# Mutations in a helical minibinder against a phage terminase subunit

The starting design is an 83-residue helical minibinder that lies against a largely helical surface of its target, a phage terminase subunit (possibly a single domain of it). All structures and binding effects described here are computed, not measured.

Target sequence: MSTPAQRHRDRHRARQAAESAAATGQATGDIAHSLHLQLLALEQDEQRLKALDRISDKVALKRELLPKYRPYVEQYLATEKSHQNPLFATLIVWLFDLCEFEQALDWAELAIAQGQRTPTRMKRDFPHFVADTVLEWAEQQAAEGQAVEPYFSRVFTHVANHWRLNEKLTAKYFKFAGLLLLRDATGEPRAAAVNDPDVLDKADALLAKAHEWDPVGAQVKTHRNRIAMRLRALEQD

Starting design: SSFWKEFKERVREGKVTKESAEKRMEELKKEAEKVLKLLKENLGDKKASRELYILAVDILLAMGDIREVLKYGPPGYLRRQAR

A model of the two together, with the target as the first chain:
Amino acid sequence: MSTPAQRHRDRHRARQAAESAAATGQATGDIAHSLHLQLLALEQDEQRLKALDRISDKVALKRELLPKYRPYVEQYLATEKSHQNPLFATLIVWLFDLCEFEQALDWAELAIAQGQRTPTRMKRDFPHFVADTVLEWAEQQAAEGQAVEPYFSRVFTHVANHWRLNEKLTAKYFKFAGLLLLRDATGEPRAAAVNDPDVLDKADALLAKAHEWDPVGAQVKTHRNRIAMRLRALEQD
Amino acid sequence: SSFWKEFKERVREGKVTKESAEKRMEELKKEAEKVLKLLKENLGDKKASRELYILAVDILLAMGDIREVLKYGPPGYLRRQAR
Repeated sequence: MSTPAQRHRDRHRARQAAESAAATGQATGDIAHSLHLQLLALEQDEQRLKALDRISDKVALKRELLPKYRPYVEQYLATEKSHQNPLFATLIVWLFDLCEFEQALDWAELAIAQGQRTPTRMKRDFPHFVADTVLEWAEQQAAEGQAVEPYFSRVFTHVANHWRLNEKLTAKYFKFAGLLLLRDATGEPRAAAVNDPDVLDKADALLAKAHEWDPVGAQVKTHRNRIAMRLRALEQD
Repeated sequence: SSFWKEFKERVREGKVTKESAEKRMEELKKEAEKVLKLLKENLGDKKASRELYILAVDILLAMGDIREVLKYGPPGYLRRQAR
């Protein structure tokens, strides 16, 4: 059950969203009113999520709730008009929590192009949130010898070319990409087991980029030394 | 590797201009889009995904080097200007 303070905050958020839609010059009273109702419903469902203690229970409820809200987001996207849409922003986060990466990335890329703010409880913007989330997932996948594609490369292309992330996170992407070229079936980076010098050169170039981005924090020197040793060994044989 | 080797050779021969670097960047962006699409189409094929990832790395490294040329000029250009 919502508190008086929460109902006040809900009305404030809905008003700001409606005012943003009207400011685009494309909203009607019906659209602004419908978004208001959608956000009130969302706030109630977020209280249900907050009341759950276990992450697995939160994931299950998000999966149950997603069909309720998905049509509203699809309707919004079909208009090809944009305004701040906290429901759209929230469902993107839920899709990442559910590991629905294909849809999550499709919507996140649209949201970033539209300048969507992340939900008010989040401190990160969408580029940093997406990059953090996908990297964490990719690291876990790679450590288990599991696939990281196509989602790692899709986000890495943005990190390298489109998004202006902080230096530490950018360096982590280059480091992960370099080490990924060296990982064996167990998930361990092993330069000594790599026989293709082009792959070793690519791995070293990526680790060099990680160092350039974060000279103190990247911690790639030992990895690069092992690559250099392996390259010398291959040249001598 | 051919993207990187070809670019380095053109720099050594003095054939890199701002316009040619910009053109090459646009070509690499298109190639990156193709590789990402192929990665998506080859889900579950570990060998194909591995080969496509290696190609994507080539493209991204080449794009990074071209970005440095566009920002600072060819490697020899910066050293000569500093003197």

Binder helix 3 runs across the site, with Y53, V57, L60 and L61 facing target side chains that include F152, F156, L180, L181 and L206. Binder helix 2 lies alongside, near target E149, P150, S153 and R154. Each mutant is made from, and compared with, the current lead, which is initially the starting design.

## 1. L61A

Binder L61, in helix 3, packs against target K202, A205 and L206. Replacing it with alanine sharply reduces predicted binding, and the mutation is discarded. A61 makes no consistent target contact, and binder L39 and V57 lose touch with target P150 and L181, respectively. A methyl group is probably too short to cover this nonpolar patch.

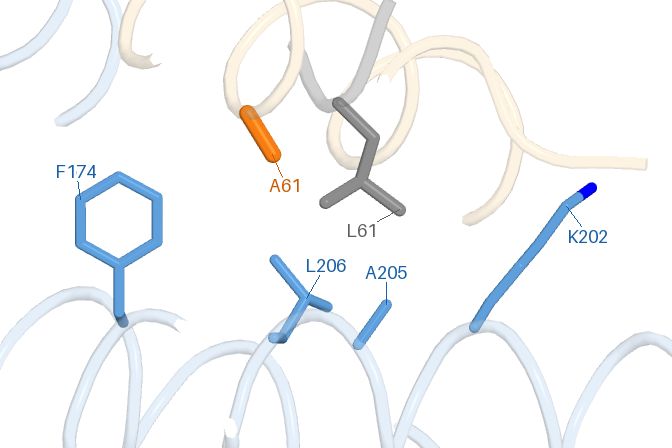
L61A beside target F174, K202, A205 and L206, with the old side chain in gray, the new one in orange and target residues in blue. Only one of the repeated predictions is pictured each time, with dashes for its possible hydrogen bonds; a bond that most other predictions lack is treated as absent in the text.

## 2. R50D

Binder R50, in helix 3, hydrogen-bonds to the backbone of target L181. With aspartate here, predicted affinity decreases greatly, so arginine stays. D50 has no stable contact with the target. Arginine can reach a backbone carbonyl and donate a hydrogen bond, whereas the short, negatively charged aspartate cannot, which likely explains the loss.

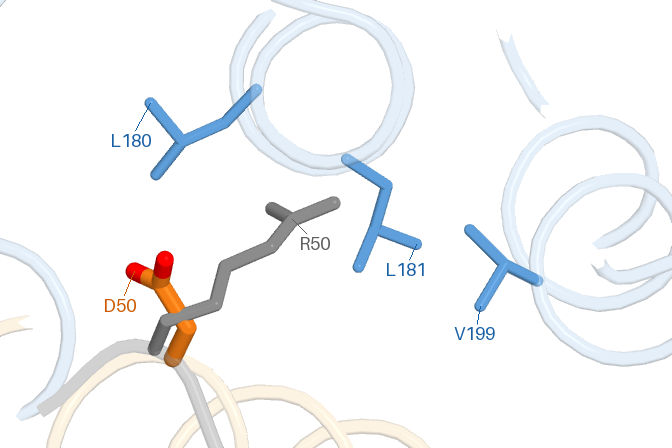
R50D near target L180, L181 and V199.

## 3. L61F

This mutant puts phenylalanine in place of the binder leucine that meets target K202, A205 and L206. Predicted binding is strongly reduced, and L61 is retained. The complex cannot be modelled with confidence, so no new contacts can be assigned. Together with L61A, the result suggests a need for leucine's size and shape, with a rigid ring fitting poorly.

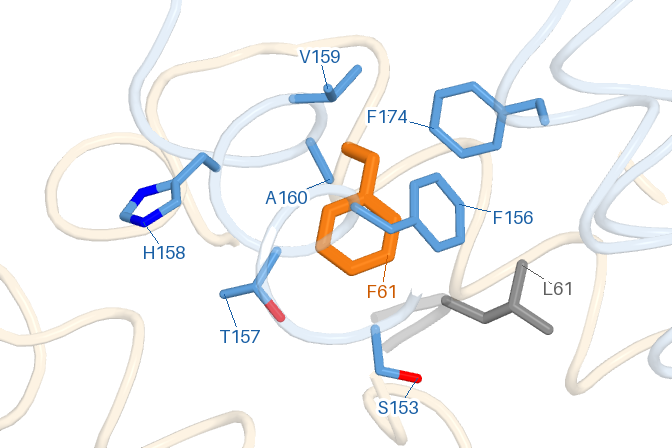
L61F laid onto the earlier design's pose, with target S153, F156, T157, H158, V159, A160 and F174.

## 4. K40A

Binder K40, in helix 2, packs against target E102 and forms a salt bridge with it. Alanine is predicted to boost binding substantially, and this mutant becomes the current lead. A40 rests on target P150, while binder L61 gains contact with target K209. An exposed salt bridge may barely repay the cost of desolvating and ordering a lysine, and a nonpolar residue against the proline ring may let the binder seat better.

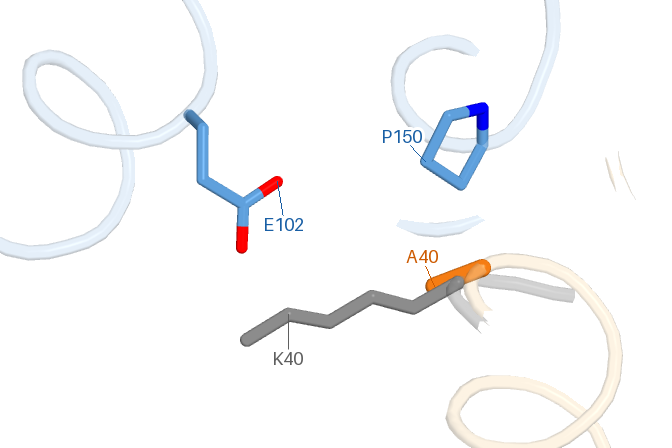
K40A with target E102 and P150.

## 5. L36Y

In the current lead, L36 of helix 2 lies against target S153, R154 and T157. Tyrosine at this position causes a large decrease in predicted affinity and is not kept. Y36 only grazes target P150, and new contact between binder L60 and target A160 does not compensate. The aromatic ring seems unable to settle where leucine sits.

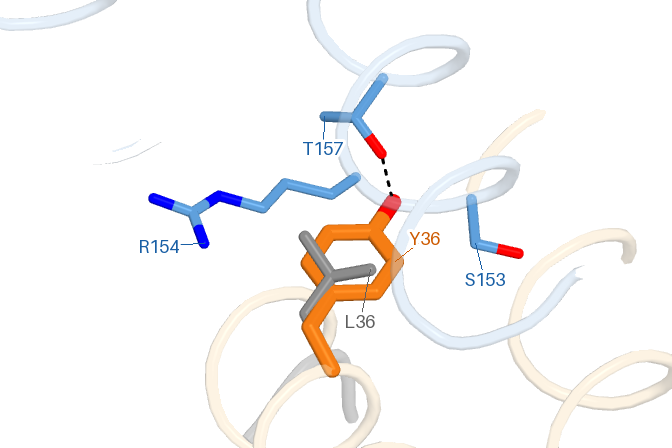
L36Y alongside target S153, R154 and T157.

## 6. L36I

The same binder leucine, which touches target S153, R154 and T157, is changed to isoleucine. Predicted binding is essentially unchanged, and the current lead keeps L36. I36 holds on to S153 and R154 but not T157. An aliphatic side chain of equal volume apparently preserves enough of the packing despite its different branching.

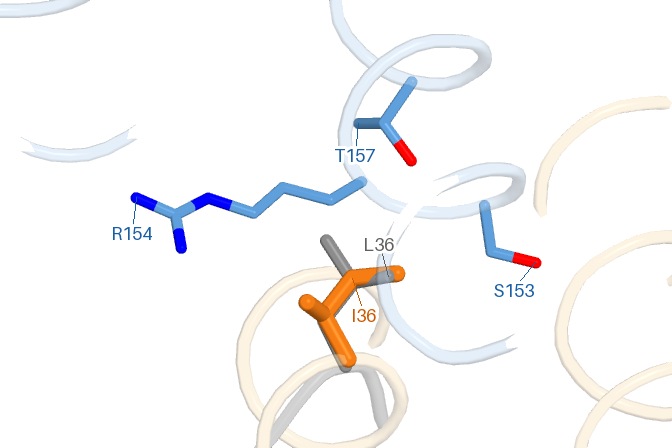
L36I beside target S153, R154 and T157.

## 7. L60F

Binder L60, in helix 3, contacts target F156. Phenylalanine is predicted to diminish binding markedly, so the mutation is dropped. F60 touches both F156 and T157, but W4 in binder helix 1 loses its packing against target D201, K202 and A205. The larger ring may shift the binder, gaining contact locally at a greater cost elsewhere.

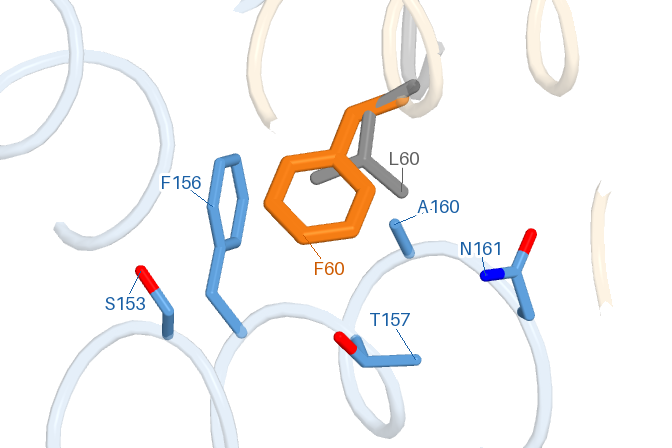
L60F with target S153, F156, T157, A160 and N161.

## 8. D58S

Binder D58, in helix 3, packs against target K202 and forms a salt bridge with it. Serine reduces predicted binding, and aspartate is retained. S58 still touches K202 but cannot pair with its charge. Binder L60 gains target T157, while W4 again loses D201, K202 and A205. The salt bridge may help hold K202 where the binder's nonpolar residues can pack against it.

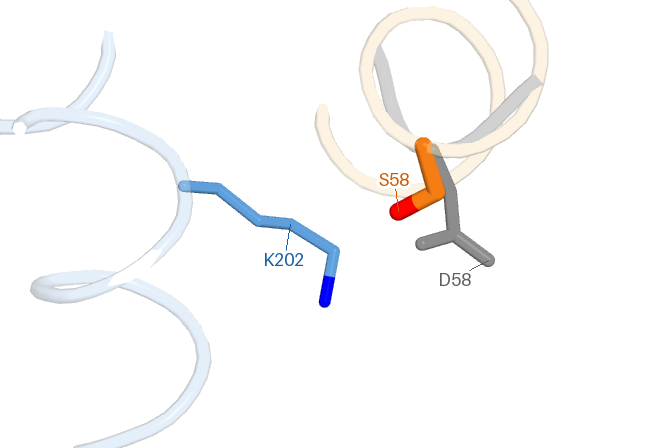
D58S next to target K202.

## 9. W4E

Binder W4, in helix 1, covers target D201, K202 and A205. When it becomes glutamate, predicted affinity decreases steeply, and the current lead stands. E4 makes no lasting target contact, and binder L36 loses target T157. Removing the broad indole surface is the likely cause, perhaps compounded by placing a negative charge near D201.

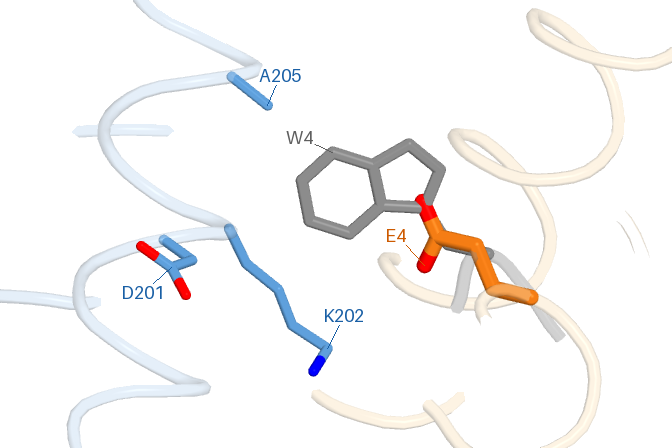
W4E near target D201, K202 and A205.

## 10. P75E

Binder P75, in helix 4, has no consistent contact with the target. Glutamate improves predicted binding, making K40A/P75E the current lead. E75 does not engage the target either, although binder L60 gains contact with target T157. The contacts do not clearly explain the gain, which could arise indirectly from the binder's conformation or overall charge.

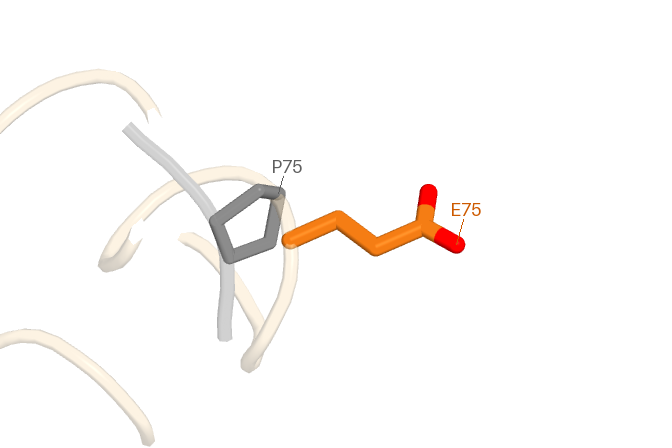
P75E, with no target residue close enough to be drawn.

## 11. L43I

Binder L43 sits in a loop and touches target P150. Isoleucine leaves predicted affinity about the same and is not adopted. I43 keeps the P150 contact, while binder L60 loses target T157. Either aliphatic side chain seems adequate against the proline ring.

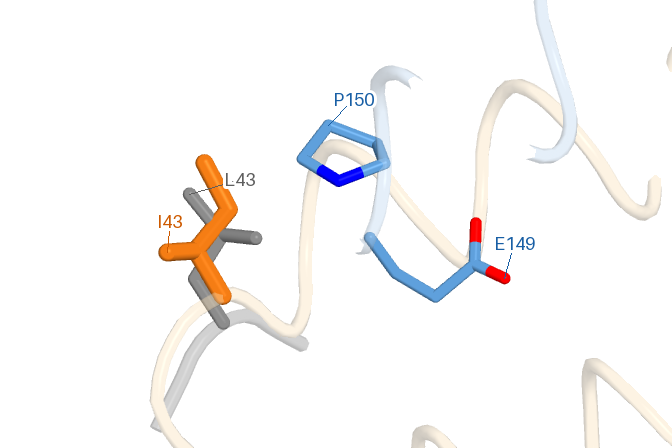
L43I with target E149 and P150.

## 12. Y53F

Binder Y53, in helix 3, packs against target F152, A177, L180 and L181 and hydrogen-bonds to the A177 backbone. With phenylalanine, predicted binding is effectively unchanged, so the current lead keeps tyrosine. F53 preserves the packing without the hydrogen bond, and binder L39 takes over from L43 in touching target P150. The ring probably supplies most of this residue's contribution, with the hydroxyl adding little.

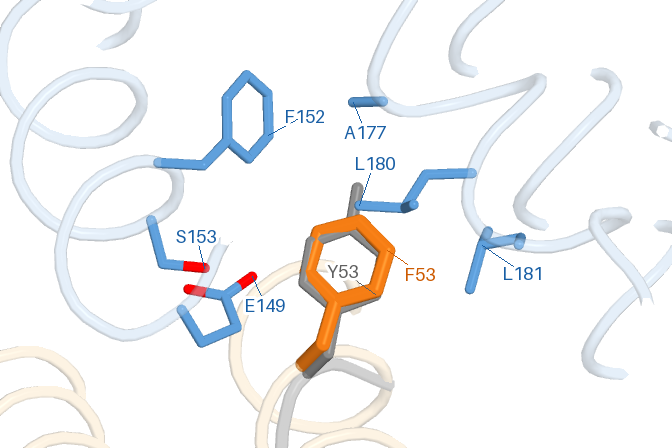
Y53F among target E149, F152, S153, A177, L180 and L181.

## 13. V11A

Binder V11, in helix 1, makes no regular contact with the target. Alanine has no clear effect on predicted binding and is not carried forward. A11 also stays off the interface. Binder L60 trades target T157 for A160, and binder M63 loses its contact with target N161, which suggests that these particular contacts can vary at little cost.

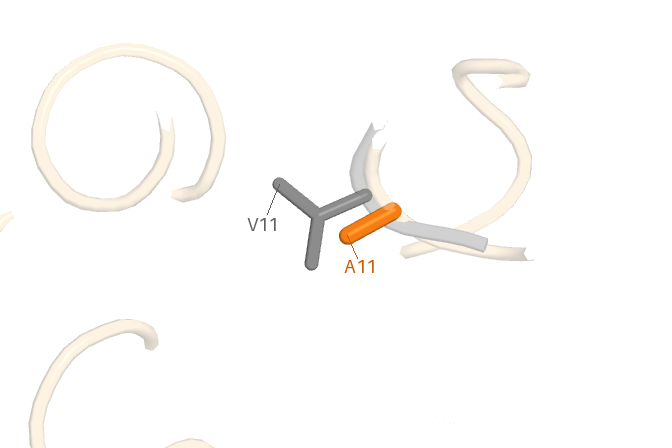
V11A, with no target residue near enough to be shown.

## 14. L36F

Phenylalanine replaces binder L36, which lies on target S153, R154 and T157. Predicted affinity decreases, and leucine stays. F36 retains only R154, while binder L43 gains target E149 and binder M63 loses target N161. Because both aromatic substitutions lower predicted binding and isoleucine does not, ring shape is the likely problem. Tyrosine's hydroxyl may add a further penalty.

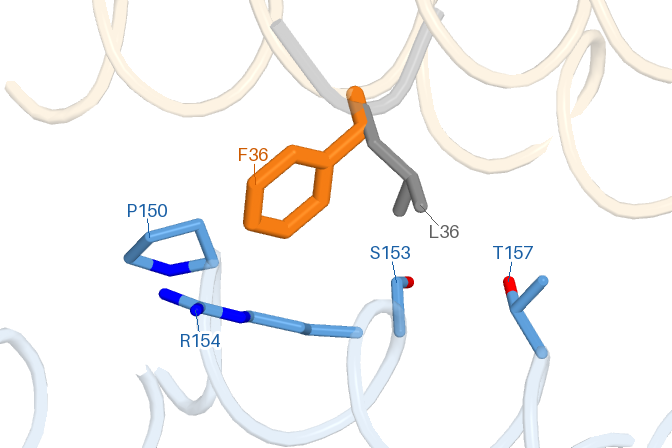
L36F beside target P150, S153, R154 and T157.

## 15. A40L

Binder A40, in helix 2, rests on target P150. Predicted binding is largely unchanged with leucine, and alanine is retained. L40 reaches target E102 as well as P150. Elsewhere, binder L39 gains P150, L60 exchanges T157 for A160, and M63 loses N161. Since leucine is tolerated, the earlier gain from K40A probably reflects replacing lysine with a nonpolar residue more than making the side chain small.

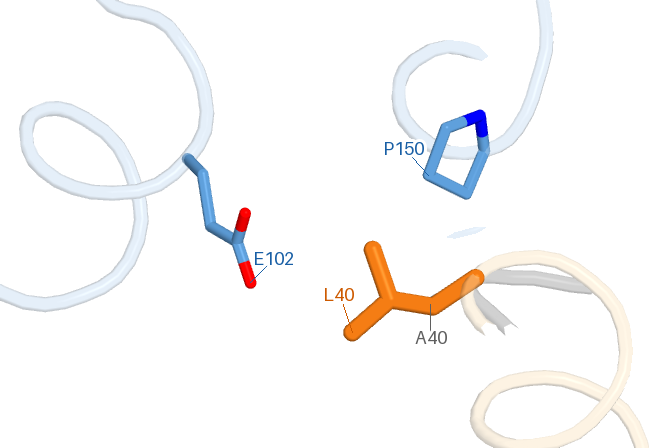
A40L with target E102 and P150.

## Final design

The best design overall is K40A/P75E. Its interface is modelled with confidence, and its predicted binding is greatly improved over that of the starting design.

Final sequence: SSFWKEFKERVREGKVTKESAEKRMEELKKEAEKVLKLLAENLGDKKASRELYILAVDILLAMGDIREVLKYGPEGYLRRQAR

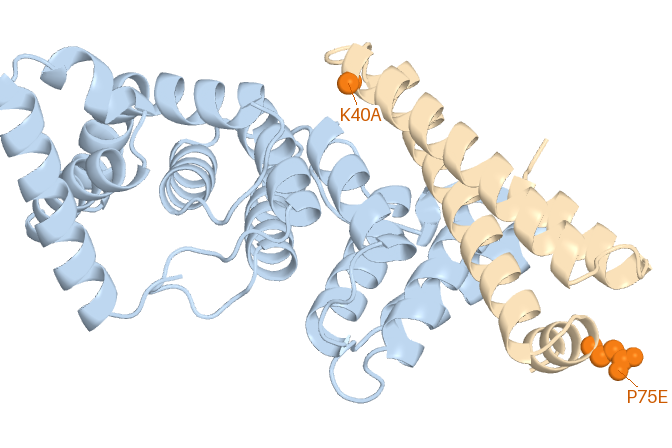
The final complex, with the target in pale blue, the binder in pale orange and the side chains that differ from the start as orange spheres.

## What the predictions favor against this target

The predictions favor closely fitted nonpolar packing centered on binder helix 3. Leucine suits position 61, against target K202, A205, L206 and K209, and position 60, against target F156. Helix 1 extends this surface with W4 over target D201, K202 and A205. At position 53, either tyrosine or phenylalanine serves against target F152, A177, L180 and L181. On the helix 2 side, leucine or isoleucine suits position 36, by target S153 and R154, and loop position 43, by target P150. Position 40 favors alanine or leucine against that same proline.

The polar contacts that appear most valuable are binder R50 with the target L181 backbone and binder D58 with target K202. The Y53 hydrogen bond seems dispensable. Away from the interface, glutamate is favored over proline at binder position 75, for uncertain reasons.

The predictions argue against aromatic rings at binder positions 36, 60 and 61, alanine at 61, acidic replacements for W4 or R50, and removal of the charge at 58. They also disfavor lysine at position 40, despite its salt bridge with target E102.